Student: The target is a bacterial polymerase beta nucleotidyltransferase domain-containing protein: MINAVLANKLPVVTQILRENGVKRAYAFGSVCTDQFNEASDIDLLIAFDDTLDPIQYGDNYFTIAHALESALKRSVDLVTERSLKNPYFIAMLERTKTAIYE

The starting design is a 67-residue minibinder: NETAEALKEVLENRGDAELVRKIAEKTARKSSQKFYSRVLLRFFEKHPDAPEEAVIFSRAFLRRLLQ

A model of the two together, with the target as the first chain:
């Protein structure tokens, strides 16, 4: 279950992500729990389209980060699937993530 | 200026992650671009095992700084 802070903004969040080449997106961390509070970051996991070249990949990451923090009025921790290397973190993500879209 | 010249050298693959980190740390405290510096520094802290992405995001950061 996604906290209302993010859930109420999912249409604008989804638009930002899709416009910038994100093919799948998930929420994870405290925003998916009852421990989310006014000081919490919103944790998102995104997968970019395979067709993005490295310039687009990097540029879109920063564009999304800025747009999301503007729309949500709070810090967003934006994780890309390609940057996931730690097997403990990957396993925890697979157990706890909630799809925004796939 | 000195910062712009250093950033161009890193874009040409002559710098390393430590130089980019130092530039981001300076910029995070004193620049209108401090948002992007903080995003990059957070990535370095949370993803020390993703060097390919670190290069990609460093280059994207530097491009924004030079605009």
């Amino acid at each position: 279950m996604i906290n209302a802070v993010l859930a109420n903004k999912l249409p604008v969040v989804t638009q930002i992500l899709r416009e910038n080449g994100v093919k799948r997106a998930y929420a994870f961390g405290s925003v998916c729990t009852d421990q989310f509070n006014e000081a919490s970051d919103i944790d998102l996991l995104i997968a970019f389209d395979d067709t993005l070249d490295p310039i687009q990949y990097g540029d879109n990451y920063f564009t999304i980060a800025h747009a999301l923090e503007s729309a949500l009025k709070r810090s967003v921790d934006l994780v890309t699937e390609r940057s996931l290397k730690n097997p403990y973190f990957i396993a925890m993500l697979e157990r706890t993530k909630t799809a925004i879209y796939e | 200026n000195e910062t712009a010249e250093a950033l161009k050298e890193v874009l040409e693959n002559r710098g390393d992650a430590e130089l980019v980190r130092k530039i981001a740390e300076k910029t995070a405290r004193k620049s209108s671009q401090k948002f992007y510096s903080r995003v990059l520094l957070r990535f370095f802290e949370k993803h020390p095992d993703a060097p390919e992405e670190a290069v990609i995001f460093s280059r994207a950061f530097l491009r924004r700084l030079l605009q």

How does it sit?

Tutor: Its third and fourth helices cover the target helix bearing Y57, G58, Y61 and F62, largely through hydrophobic side chains. The loop between them meets target V79, S83 and K85, and salt bridges reach target D59, D77 and R82. All structures and binding effects here are computed, not measured.

Student: Binder F35 rests on target A65, H66 and E69, while R64 touches target F62 and hydrogen-bonds to T63 and the D59 backbone. Do F35->L and R64->D make a better binder?

Tutor: No, a far worse one is predicted, with no reliable pose. Leucine covers less surface, and aspartate may repel target D59.

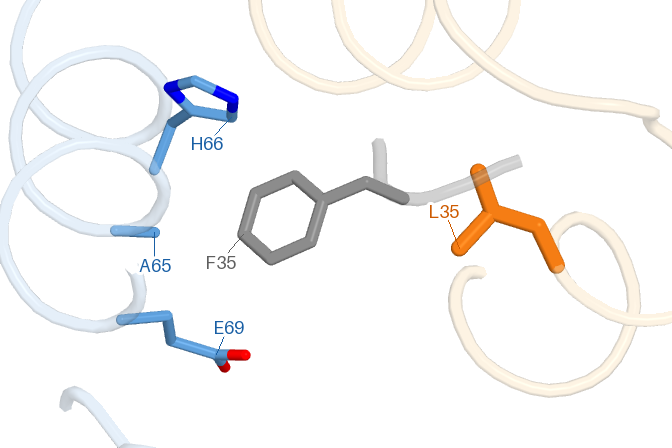
F35->L, overlaid on the earlier pose, near target A65, H66 and E69, with the old side chain gray, the new orange and target residues blue. These views use one predicted model apiece and draw its polar contacts as dashes; a bond that most other predictions lack is treated as absent in the text.

Student: Binder V39 touches target Y61, F62 and A65; H47, target V79 and S83; A60, target G58 and F62. Describe binding with V39->D, H47->Q and A60->H.

Tutor: Predicted binding is far weaker, and placement is uncertain. Burying a charge at 39 or crowding position 60 could be responsible.

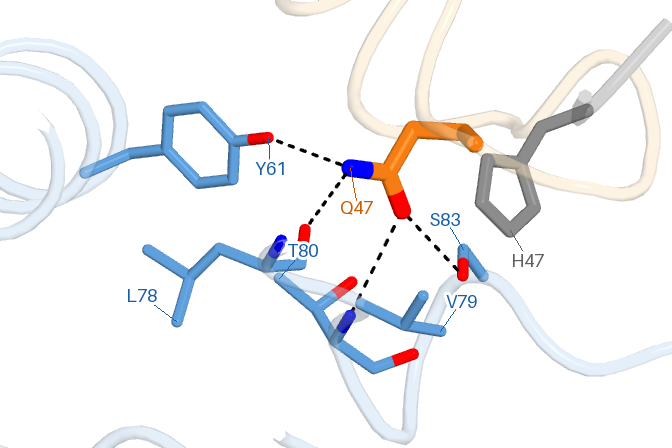
H47->Q near target V79, T80 and S83.

Student: Binder E53 pairs with target R82 and touches S83, while R63 pairs with target D59. Is the E53->Y, R63->E mutant predicted to bind more strongly?

Tutor: No, far more weakly, without a settled pose. Both salt bridges presumably go, and glutamate would face a like charge.

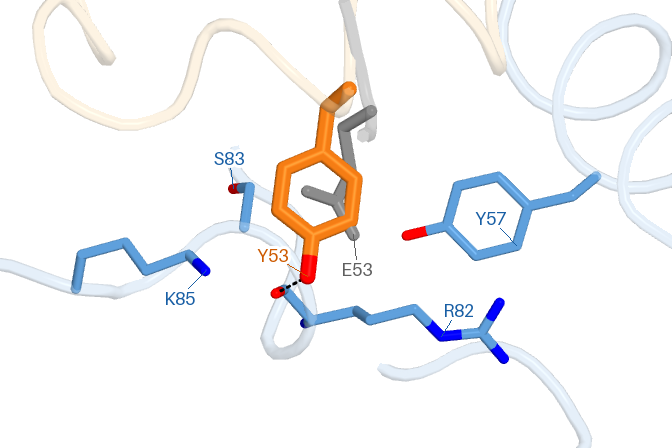
E53->Y near target Y57, R82 and S83.

Student: Binder F57 lies against target Y57, G58, Y61 and F62. What does F57->D do to the complex, alongside E53->H by target R82 and R64->K by target T63?

Tutor: It is predicted to weaken it greatly, leaving no dependable pose. Aspartate in that aromatic patch is a likely cost, though the replacements aren't separated.

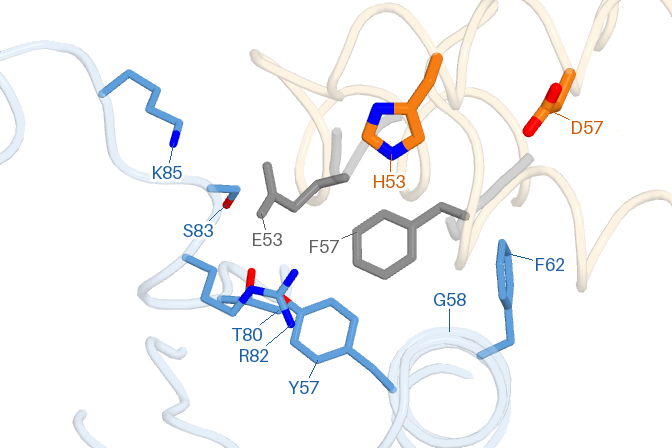
E53->H and F57->D, overlaid on the earlier pose, near target Y57, F62 and R82.

Student: Binder R42 hydrogen-bonds to the target's V76 backbone, and K46 pairs with target D77. Do R42->K and K46->R favour or disfavour binding?

Tutor: Neither, as modelled, so the starting design stays. K42 pairs with target D41 and touches D77, while R46 pairs with target D43 and D77. Either positive side chain seems to suit this acidic patch.

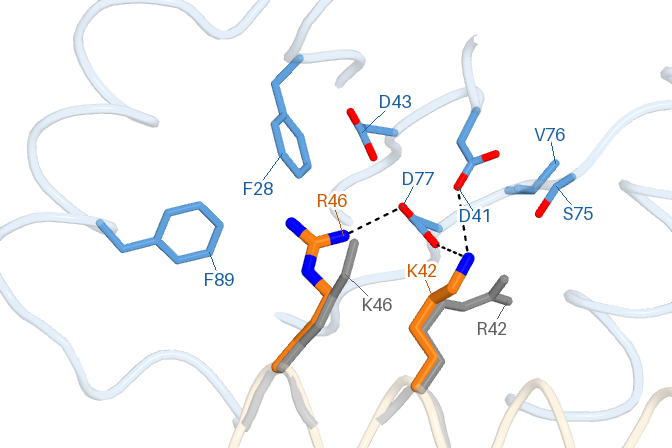
R42->K and K46->R near target D41, D43 and D77.

Student: Binder S32 and P51 have no steady target contacts. Do S32->K and P51->E make a better binder?

Tutor: Yes, by prediction, and this becomes the running best. K32 reaches target H66, while E51 has no steady partner. Binder E52 now pairs with target R82 and R63 touches target I55, though H47 leaves target S83. Lysine's reach may help, or glutamate may adjust the start of helix four.

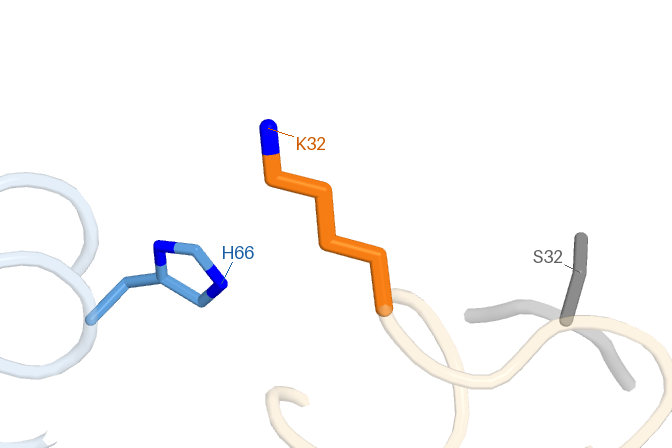
S32->K near target H66, with the old binder overlaid on the new pose.

Student: Binder I56 touches target P54 and Y57, F57 occupies the aromatic patch, and R64 bonds to target D59 and T63. Is stronger binding predicted with I56->Y, F57->Y and R64->V?

Tutor: No, it appears far weaker, with no clear placement. The tyrosines may crowd the target helix, and valine cannot supply arginine's hydrogen bonds.

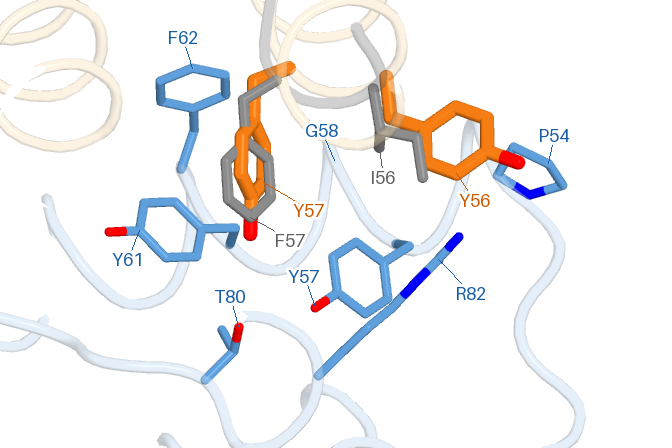
F57->Y and I56->Y near target P54, Y57 and Y61.

Student: Binder E52 pairs with target R82, F57 meets the aromatic patch, and R63 contacts target I55 and D59. What do E52->Y, F57->N and R63->M do to the complex?

Tutor: They weaken it sharply in the prediction, and no trustworthy pose emerges. Losing two charges and a packed ring probably costs too much.

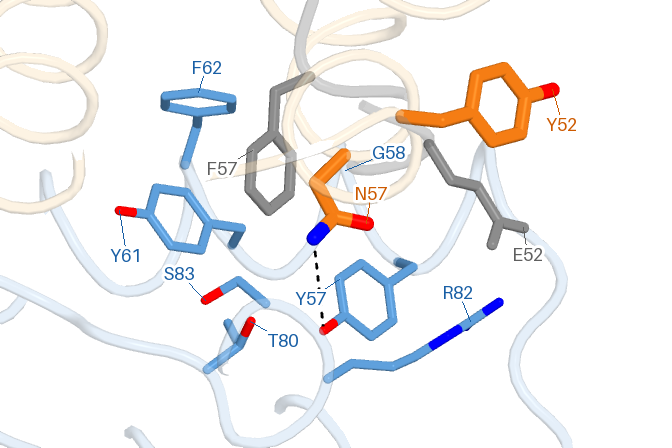
F57->N and E52->Y near target Y57, Y61 and R82.

Student: Binder F35 touches target A65, H66 and E69; Y36, target F62 and H66; and R42 now pairs with target D41. Comment on whether F35->Y, Y36->L and R42->N favour binding.

Tutor: They are predicted to disfavour it. Y35 hydrogen-bonds to the target backbone at A65 and H66, L36 keeps target F62, and N42 bonds to target D77. Binder R38 gains a salt bridge to target E69, but those to target D41 and R82 vanish. The new polar contacts may not repay those losses.

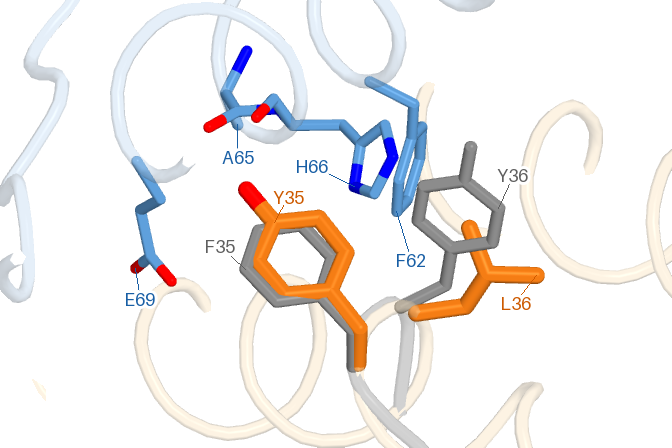
F35->Y and Y36->L near target F62, A65, H66 and E69.

Student: Binder Y36 and L40 both touch target F62, and I56 meets target P54 and Y57. Do Y36->H, L40->P and I56->Q improve the binder?

Tutor: No, it is predicted to be far worse, with no convincing pose. Proline probably disrupts helix three, and the other replacements make hydrophobic contacts more polar.

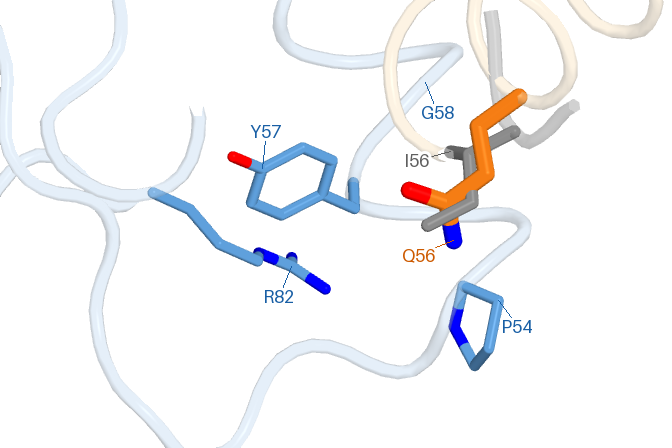
I56->Q near target P54 and Y57.

Student: Binder R42 pairs with target D41, D49 touches target K85, and R64 contacts target D59, F62 and T63. Compare the R42->K, D49->E, R64->K mutant with the running best.

Tutor: It is expected to bind about equally and isn't kept. All three retain their partners, although K64 loses the backbone hydrogen bond. Preserving each charge seems sufficient here.

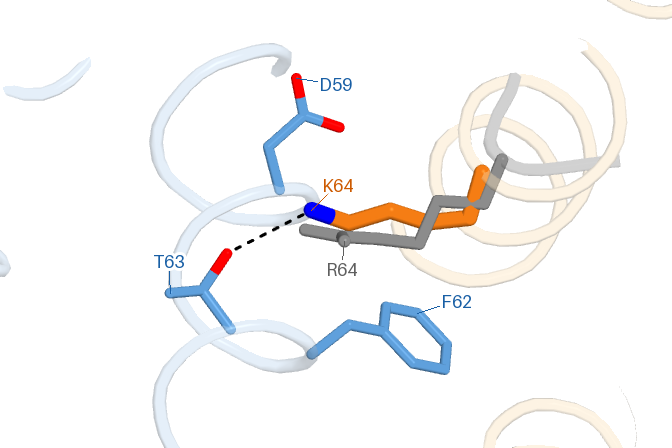
R64->K near target D59, F62 and T63.

Student: Binder D49 touches target K85; E53, target Y57, R82 and S83; R64, target D59, F62 and T63. Are D49->S, E53->R and R64->Y predicted to strengthen binding?

Tutor: No, it appears much weaker, and the pose is unresolved. Arginine at 53 may repel target R82, while tyrosine may not reproduce the bonds of binder R64.

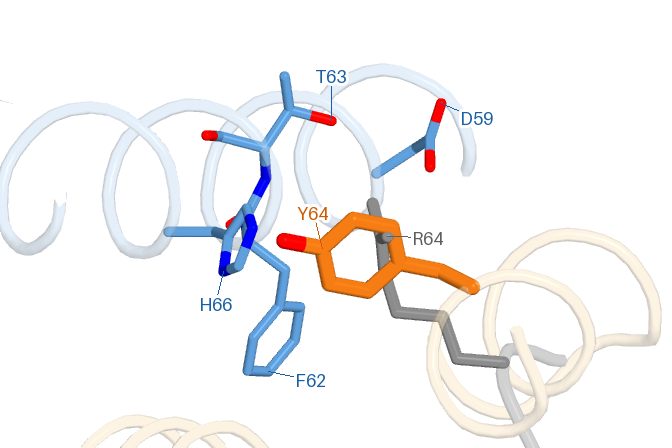
R64->Y near target D59, F62, T63 and H66.

Student: Binder R42 pairs with target D41, A50 touches target S83 and K85, and F57 sits in the aromatic patch. What do R42->D, A50->F and F57->K do to the complex?

Tutor: They greatly weaken it, as computed, with no reliable placement. Plausible causes are acid facing acid, a crowded loop and a buried lysine.

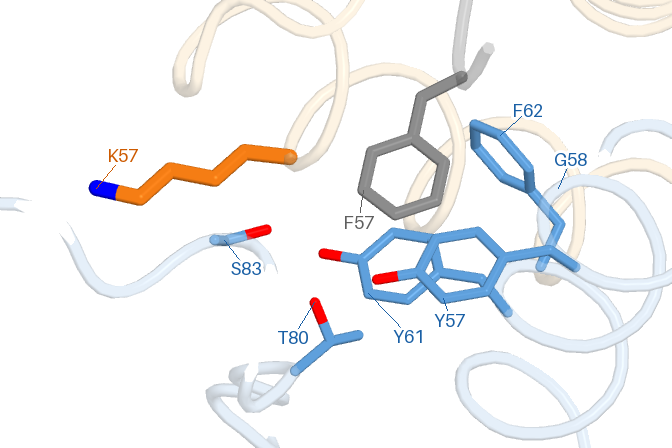
F57->K, overlaid on the earlier pose, near target Y57, G58, Y61 and F62.

Student: Binder L19 has no steady contact, Y36 touches target F62 and H66, and H47 touches target V79. Do L19->K, Y36->L and H47->F favour or disfavour binding?

Tutor: They strongly favour it in the prediction, and all three enter the running best. F47 spans target V79, S83 and F89, L36 keeps target F62, and K19 has no steady partner. Binder R38 gains target E69 and R59 gains target I55, while a few contacts lapse, including L40 with target F62. Phenylalanine plausibly suits the hydrophobic surface better than histidine, though its effect isn't isolated.

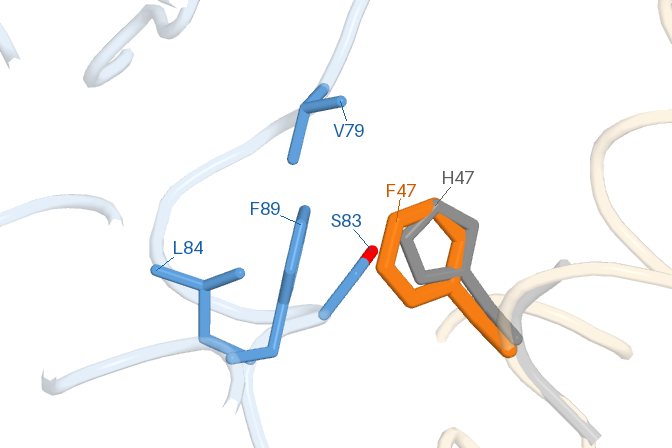
H47->F near target V79, S83, L84 and F89.

Student: Binder F35 still covers target A65, H66 and E69, and F57 meets target Y57, G58 and Y61. Do F35->L and F57->N make a better binder?

Tutor: No, a far worse one by prediction, lacking a dependable pose. Removing a ring from each contacting helix probably undermines the packing.

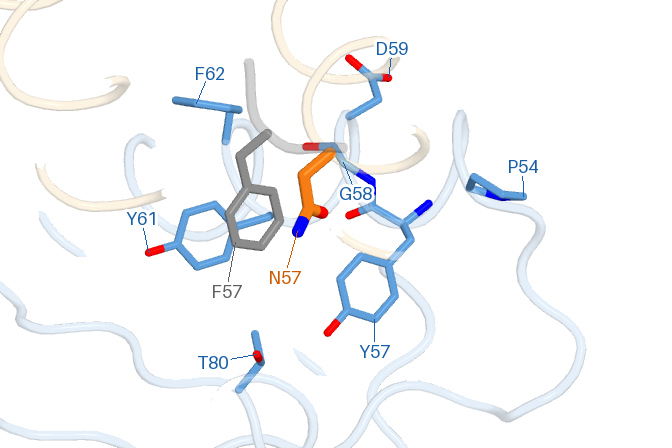
F57->N, overlaid on the earlier pose, near target Y57, G58 and Y61.

Student: Binder L36 touches target F62, and R64 contacts target D59, F62 and T63. Describe binding with L36->Y and R64->K.

Tutor: It is modelled as matching the running best, which stays. Y36 and K64 keep those partners, and binder L40 regains target F62. This suggests leucine at 36 contributes little to the earlier gain.

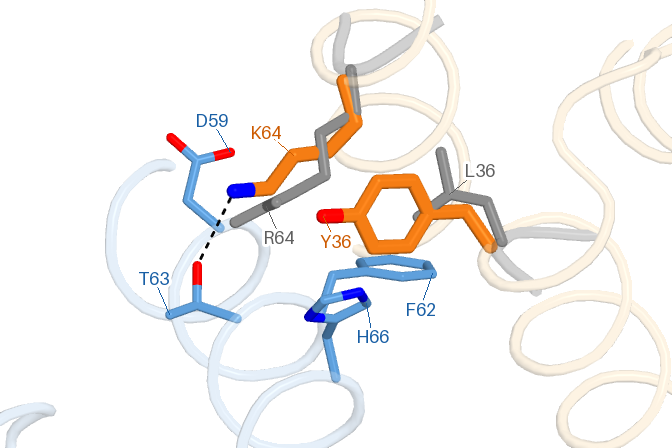
R64->K and L36->Y near target D59, F62 and T63.

Student: Binder F43 touches target S83; I56, target P54 and Y57; F61, target F62. Is the F43->V, I56->V, F61->H mutant predicted to bind more strongly?

Tutor: No, far more weakly, with its placement in doubt. Smaller or more polar side chains may leave gaps at the interface or between the binder's helices.

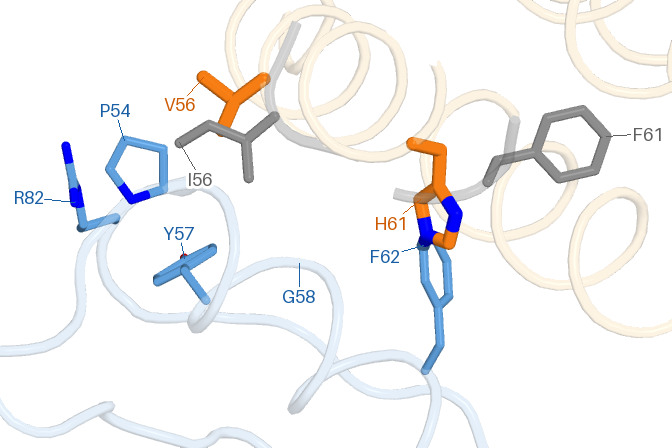
I56->V and F61->H near target P54, Y57 and F62.

Student: Binder R42 bonds to target D41 and S75, E53 to target Y57 and R82, and F61 touches target F62. What do R42->E, E53->D and F61->W do to the complex?

Tutor: They are expected to weaken it severely, and no pose is well supported. Glutamate may repel target D41, aspartate may fall short of its partners, and tryptophan may be too bulky.

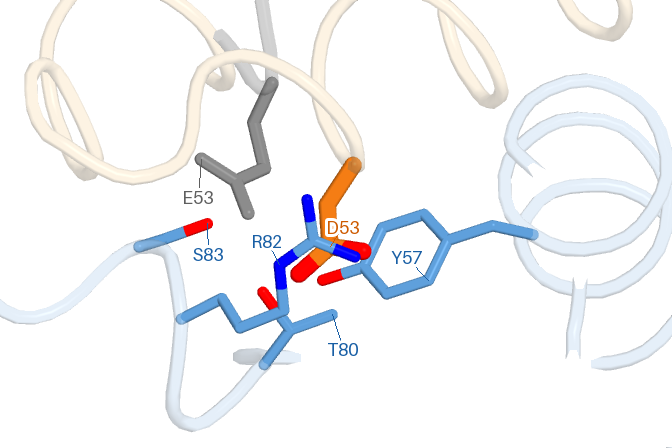
E53->D, overlaid on the earlier pose, near target Y57 and R82.

Student: Binder F35 covers target A65, H66 and E69; A60, target G58 and F62; R64, target D59, F62 and T63. Comment on whether F35->I, A60->I and R64->K favour binding.

Tutor: They strongly disfavour it, as predicted. I35 keeps only target H66, I60 adds target I55 and D59, and K64 pairs with target D59 but loses T63. Binder E53 stops packing against target R82. Since lysine at 64 is tolerated elsewhere, the likelier causes are the lost ring at 35 and isoleucine at 60 wedging the helices apart.

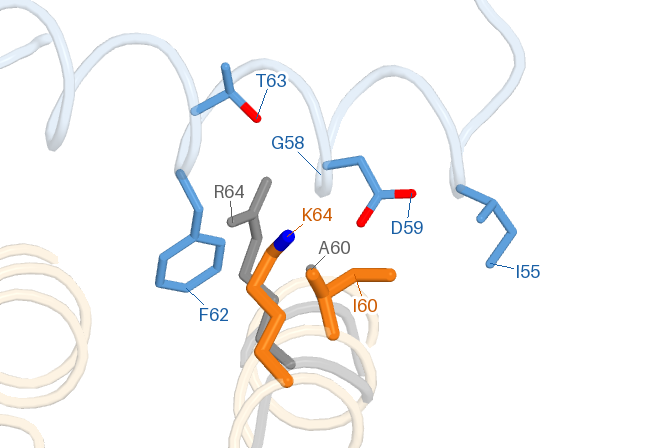
A60->I and R64->K near target I55, G58, D59, F62 and T63.

Student: Which design is best overall?

Tutor: The one carrying L19->K, S32->K, Y36->L, H47->F and P51->E, with a confident modelled interface and far better predicted binding than the start: NETAEALKEVLENRGDAEKVRKIAEKTARKSKQKFLSRVLLRFFEKFPDAEEEAVIFSRAFLRRLLQ

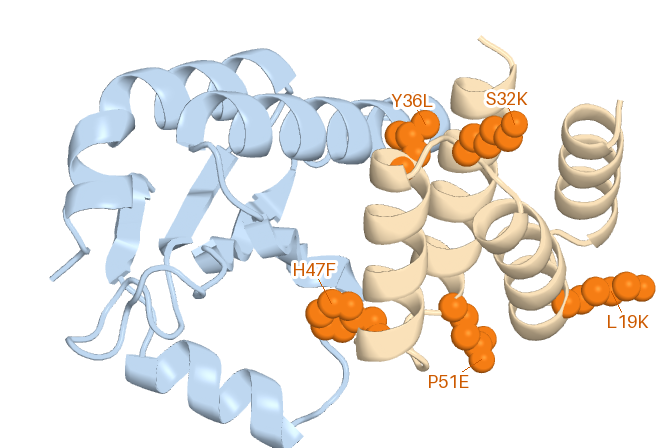
The final complex, with the target pale blue, the binder pale orange and side chains that differ from the start as orange spheres.

Student: What does this target want from a binder?

Tutor: The predictions favour a hydrophobic face against the target helix: binder F35 and F57, supported by V39, I56 and F61, with a small A60 opposite target G58. They also favour the design with phenylalanine at 47, against target V79 and F89. Binder position 36 accepts leucine or tyrosine.

Around that face, they favour arginine or lysine at binder 42, 46 and 64, near target D41, D77 and D59, and glutamates at 52 and 53 facing target R82. They argue against reversing those charges, putting polar residues into the hydrophobic face, enlarging position 60 or placing proline within helix three. Because every mutant combines replacements, each single-position preference remains an inference.